Mutations in an antibody Fv against a KTSC domain-containing protein

The target is a KTSC domain-containing protein from Actinomycetes: MNMTPVTSDNVRAVGYDHGTQVLRVTFRSGGTYDYYNVPVHLFEVMLLPHPWRRVGRQIKAHRYSRVAA

The starting Fv, numbered sequentially along each chain: VH: QVQLVQSGAEVKKPGASVKVSCKASGYTFTFYSINWVRQAPRQGLEWMGMIMPKLNYIRYAQKFKDRVTMTRDTSTSTVYMELSSLRSEDTAVYYCARFNLLTDDNYGLAYWGQGTLVTVSS VL: DIVMTQTPLSLSVTPGQPASISCRSSESLVSPGLGSPLYWYLHKPGQPPQLLIYLVSNRYSGVPDRFSGSGSGTDFTLKISRVEAEDVGVYYCMQALKLPYTFGGGTKVEIK

All structures and effects on binding described here are computed predictions, not laboratory measurements.

1. VH F99Y + VL L99M changes a phenylalanine resting on target H41 and a leucine touching target H18 and V40. The pair is predicted to be tolerated, and the starting design remains the incumbent, the best so far and the parent of the next variant. Both replacements keep those contacts, which may explain the similar result, and the methionine also reaches target E44.

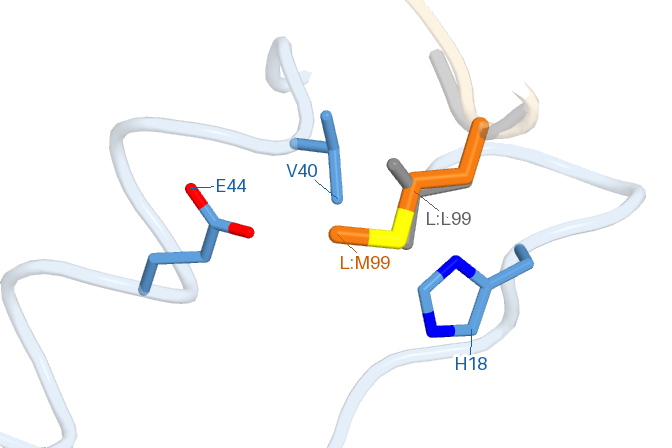
VL L99M beside target H18, V40 and E44, with the old side chain gray, the new one orange and target residues blue. Throughout, dashed lines are the polar contacts of just the one model drawn; only those that persist from model to model count as bonds in the text.

2. VH L55K puts a charge in CDR-H2, where leucine lies against target L47. Affinity is expected to stay about level, so the incumbent stands. The lysine instead meets target T4 and hydrogen-bonds to the backbone of target P5, perhaps offsetting the lost packing.

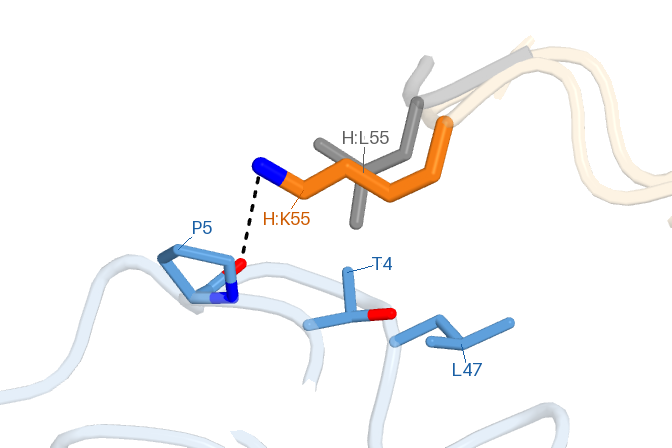
VH L55K with target T4, P5 and L47.

3. VH L55F + VL S31W enlarges that same leucine and a CDR-L1 serine touching target P39. This variant is predicted to be severely damaging and is dropped. No reliable bound arrangement emerges, so contacts cannot explain the result. Crowding by the tryptophan is plausible, but either mutation could be responsible.

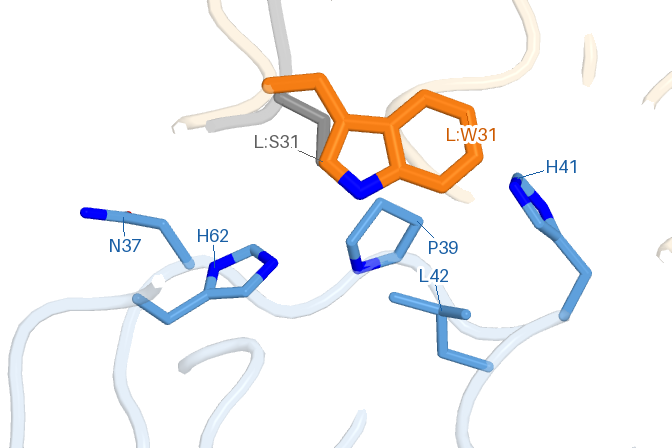
VL S31W with target N37, P39, H41, L42 and H62.

4. VL P37L replaces a CDR-L1 proline that sits against target H41. The mutation is predicted to improve binding and gives a new incumbent. The leucine lies on target P39, and VL L34 gains contact with target Q58, although some VH contacts lapse. Exchanging a rigid ring for a flexible nonpolar side chain may let the loop fit more closely.

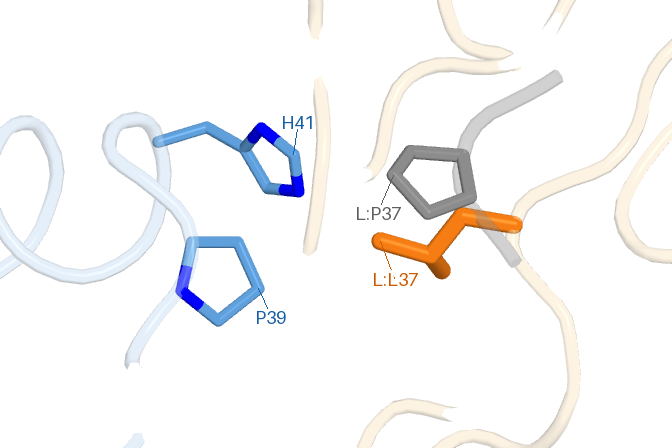
VL P37L with target P39 and H41.

5. VL L34N + VL L37Q substitutes amides for the leucines touching target Q58 and P39, respectively. Together they are expected to reduce affinity, and both leucines stay. The asparagine hydrogen-bonds to target H62, while the glutamine keeps target P39 and bonds to target H41. Polar groups must give up water to enter an interface, and these bonds may not repay that cost.

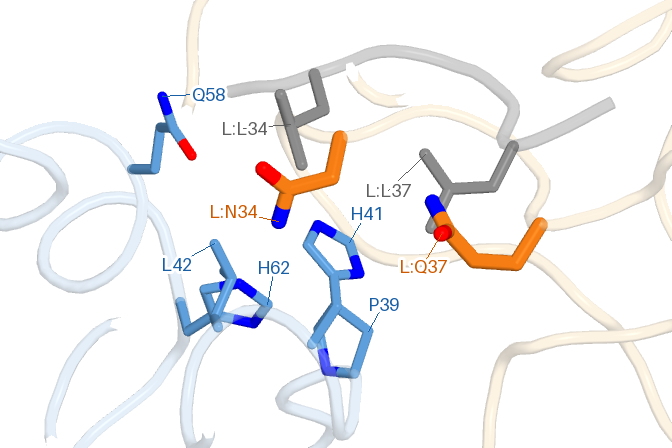
VL L34N + VL L37Q with target P39, H41, L42, Q58 and H62.

6. VH L102T + VL S31F alters a CDR-H3 leucine nestled among target L42, V55 and Q58, and a serine now just grazing target P39 and H62. The combination is predicted to impair binding greatly and is discarded. The complex cannot be modelled with confidence. Lost hydrophobic packing could matter, as could the aromatic ring at VL 31, a feature shared with variant 3.

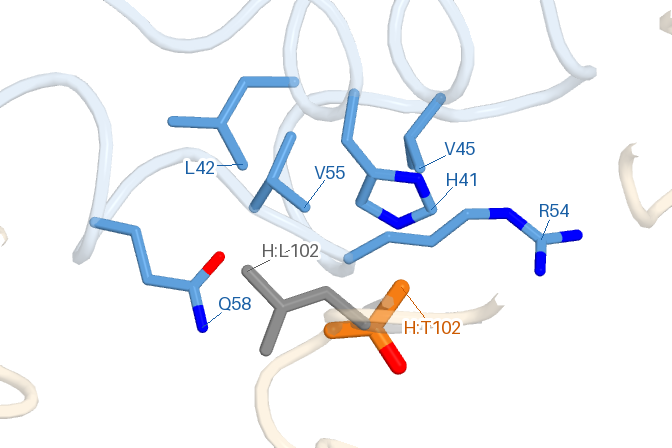
VH L102T with target H41, L42, V45, R54, V55 and Q58.

7. VH F31M + VL P32F replaces a phenylalanine on target L48 and P49 and a proline on target A61 and H62. The changes are predicted to be tolerated, leaving the incumbent in place. The methionine holds only target L48, and the new phenylalanine keeps the proline's partners. Gains in CDR-H2 may balance contacts lost by VL L34 and L37.

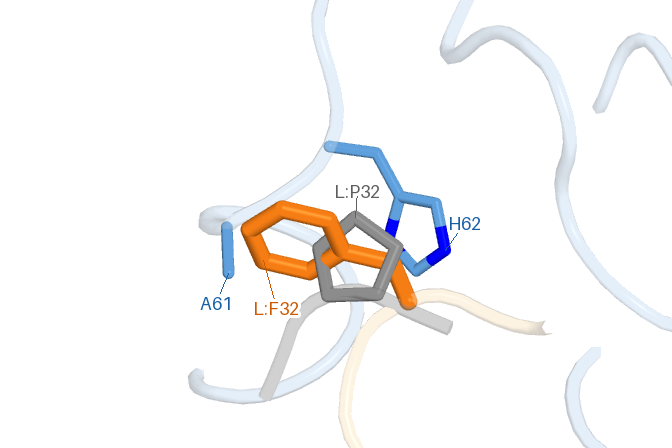
VL P32F with target A61 and H62.

8. VL G33V adds a side chain where glycine only brushes target Q58 and A61. It is predicted to diminish binding, so glycine is retained. The valine settles against target Q58, but VL L34 loses that residue and VL P32 loses target A61. A branched side chain may restrict the backbone and displace its neighbours.

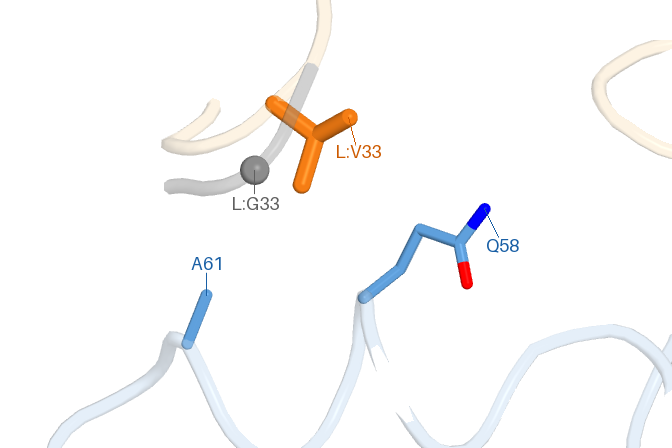
VL G33V with target Q58 and A61.

9. VH T103V + VL S31A removes hydroxyls from a threonine lightly touching target V45, L48 and R54 and the serine near target P39 and H62. Little change in affinity is expected, and neither mutation is kept. Valine skims target R54 and alanine skims target P39. The serine's hydroxyl seems dispensable, which fits size being the concern at VL 31.

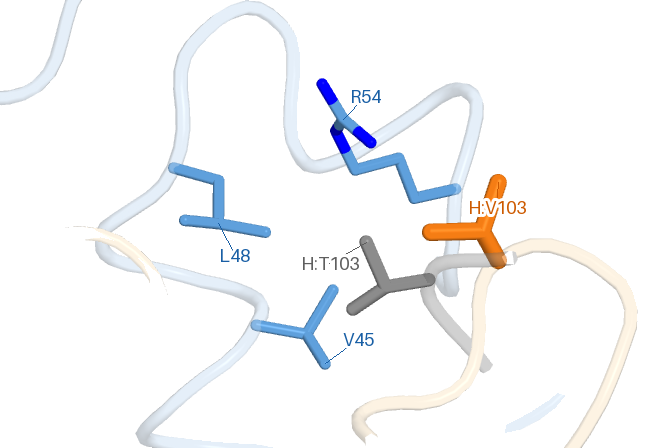
VH T103V with target V45, L48 and R54.

10. VH L55I + VH Y57F changes a leucine now against target T4 and L47, and a tyrosine in marginal contact with target Y16, H18, V40 and F43. Predicted to be advantageous, this variant becomes the incumbent. The isoleucine lies on target F43 and L47, and the phenylalanine on target Y16, V40 and F43. The pair probably fits this largely nonpolar patch more snugly, though their contributions cannot be separated.

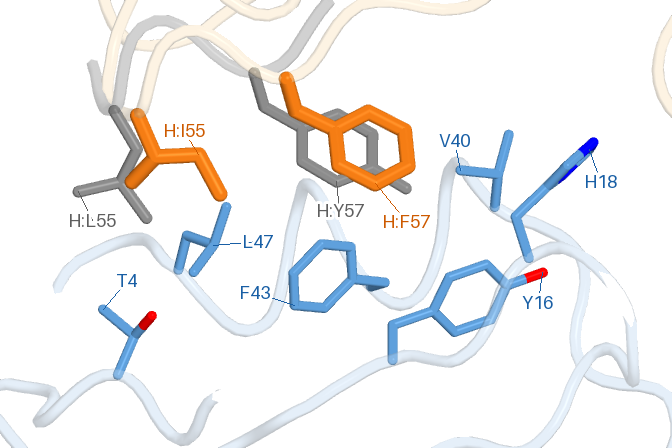
VH L55I + VH Y57F with target T4, Y16, H18, V40, F43 and L47.

11. VH F31T + VL L97R exchanges the phenylalanine on target L48 and P49 and a CDR-L3 leucine that scarcely reaches target Q21 and P39. The variant is predicted to be tolerated but does not displace the incumbent. Threonine keeps only target L48. Arginine hydrogen-bonds to target N37 and, through its own backbone, to target Q21, possibly compensating for lost packing.

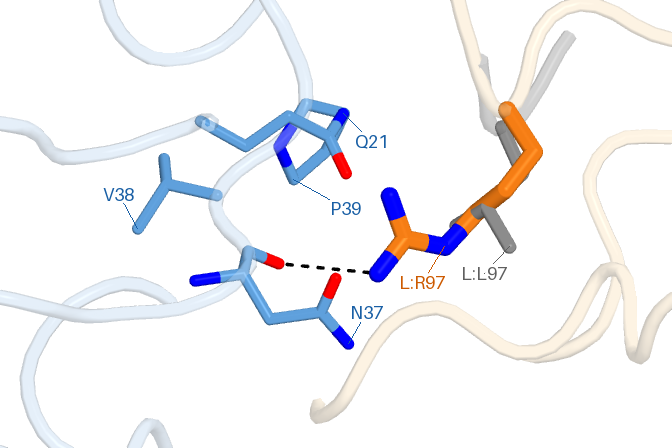
VL L97R with target Q21, N37, V38 and P39.

12. VH K54I + VL A96T replaces a lysine that touches target L47 and bonds to its backbone, and an alanine with no lasting target contact. The pair is expected to enhance affinity and is carried forward in a new incumbent. Isoleucine stays on target L47, while threonine hydrogen-bonds to target H41 through both backbone and side chain. VH L101 also gains target E44 and V45. Anchoring the histidine is a likely benefit, though the isoleucine may help too.

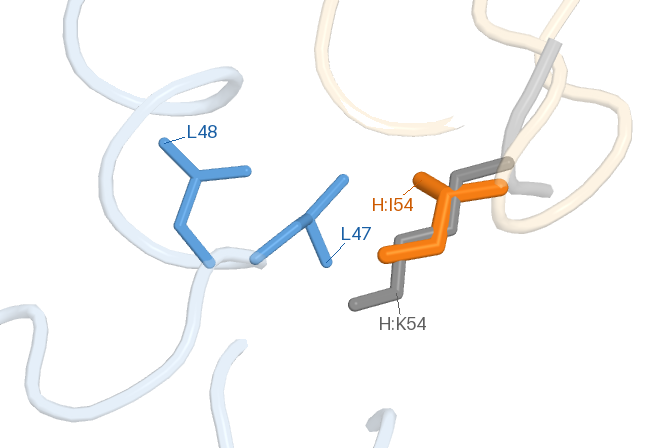
VH K54I with target L47 and L48.

13. VL T96I swaps the threonine bonded to target H41 for a similarly branched residue with no hydroxyl. This is predicted to impair binding, and threonine stays. Isoleucine merely grazes target P39, and the bonds to target H41 disappear, including that from VH Y107. This single mutation suggests that the histidine prefers a small polar partner here.

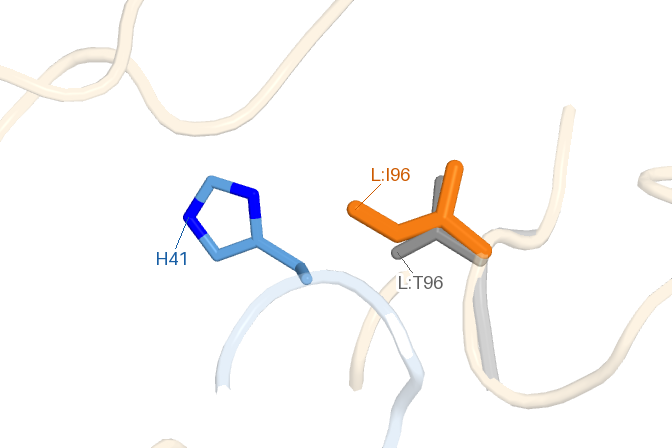
VL T96I with target H41.

14. VL L99Y places an aromatic ring where leucine meets target H18 and V40. It is predicted to diminish binding sharply and is set aside. The tyrosine keeps those partners and hydrogen-bonds to target E44, but VH S33 loses its bonds to that glutamate. Since flexible methionine is tolerated in variant 1, the bulky, rigid phenol may be disrupting the arrangement around target E44.

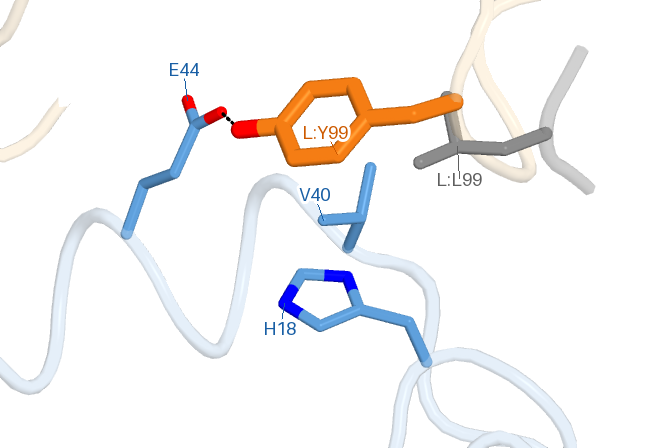
VL L99Y with target H18, V40 and E44.

15. VH S33Q + VH T103E lengthens the serine bonded to target E44 and puts an acid where threonine rests on target R54. The variant is expected to reduce affinity, so the incumbent holds. Glutamine preserves the bonds and adds packing, but the new glutamate finds no steady partner despite the nearby arginine. VL L37 and T96 both lose target H41, suggesting a shift that either mutation could cause.

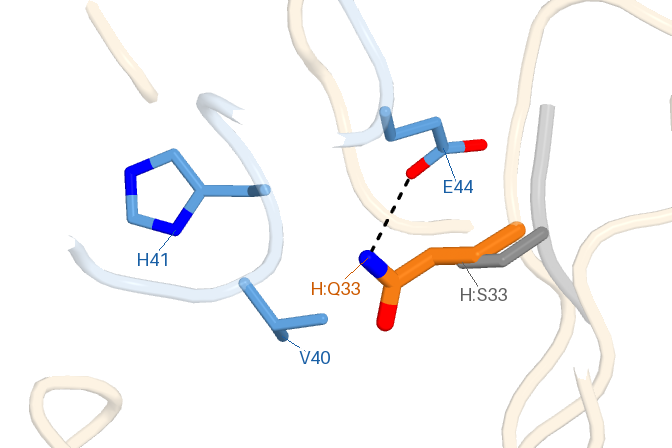
VH S33Q with target V40, H41 and E44.

16. VH F31D + VL L97N changes the phenylalanine on target L48 and P49 and the leucine whose backbone now bonds to target Q21. The pair is predicted to be damaging and is not adopted. Asparagine keeps the backbone bond, and aspartate touches only target L48. The tolerated methionine and threonine at VH 31 also lose target P49, so these contacts do not explain the decline. Charge beside a nonpolar surface might, although the asparagine cannot be excluded.

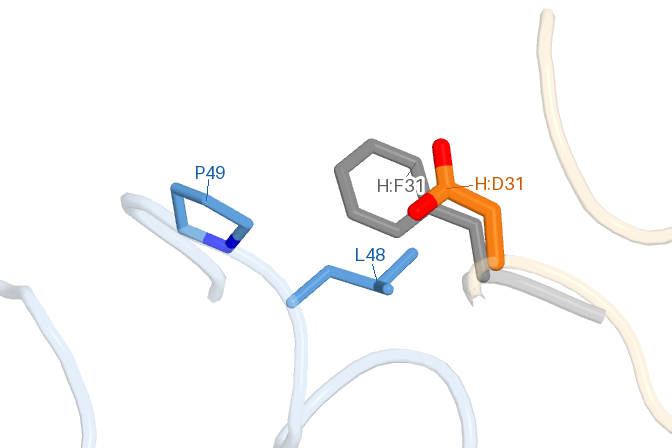
VH F31D with target L48 and P49.

The best design overall is variant 12, carrying VH K54I + VH L55I + VH Y57F + VL P37L + VL A96T. Together these mutations are predicted to boost binding greatly over the start.

Its sequence: VH: QVQLVQSGAEVKKPGASVKVSCKASGYTFTFYSINWVRQAPRQGLEWMGMIMPIINFIRYAQKFKDRVTMTRDTSTSTVYMELSSLRSEDTAVYYCARFNLLTDDNYGLAYWGQGTLVTVSS VL: DIVMTQTPLSLSVTPGQPASISCRSSESLVSPGLGSLLYWYLHKPGQPPQLLIYLVSNRYSGVPDRFSGSGSGTDFTLKISRVEAEDVGVYYCMQTLKLPYTFGGGTKVEIK

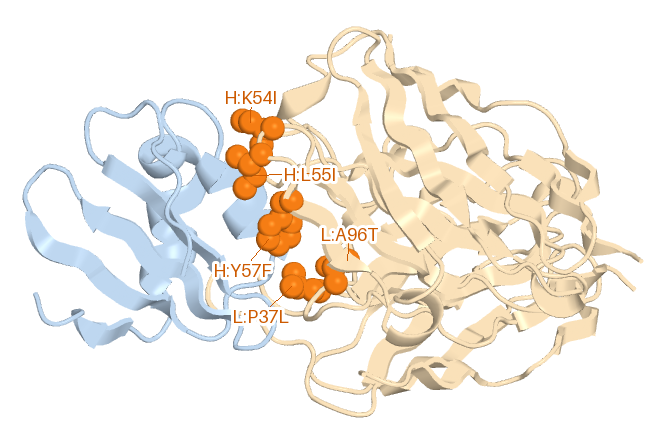
The whole final complex, with the target pale blue, the binder pale orange and side chains that differ from the start shown as orange spheres.

Against this target, the predictions favor nonpolar packing around a small polar centre. On one side, VH I54, I55 and F57 cover target V40, F43 and L47. On the other, VL L34 and L37 meet target P39, H41, L42 and Q58, with VH L102 also against target Q58. At the centre, small hydroxyl-bearing residues are favored: VL T96 for target H41, supported by VH Y107, and VH S33 for target E44.

The predictions also favor glycine at VL 33, a small residue at VL 31, and leucine or methionine at VL 99, while VH 31 and VL 97 allow some variety. They argue against tyrosine at VL 99, isoleucine at VL 96 and valine at VL 33. Less certainly, because the mutations come in pairs, they disfavor aromatics at VL 31, amides at VL 34 and 37, and acids at VH 31 and 103. An added hydrogen bond is not enough to improve predicted binding when it comes at the expense of existing packing or the bonds to target H41 and E44.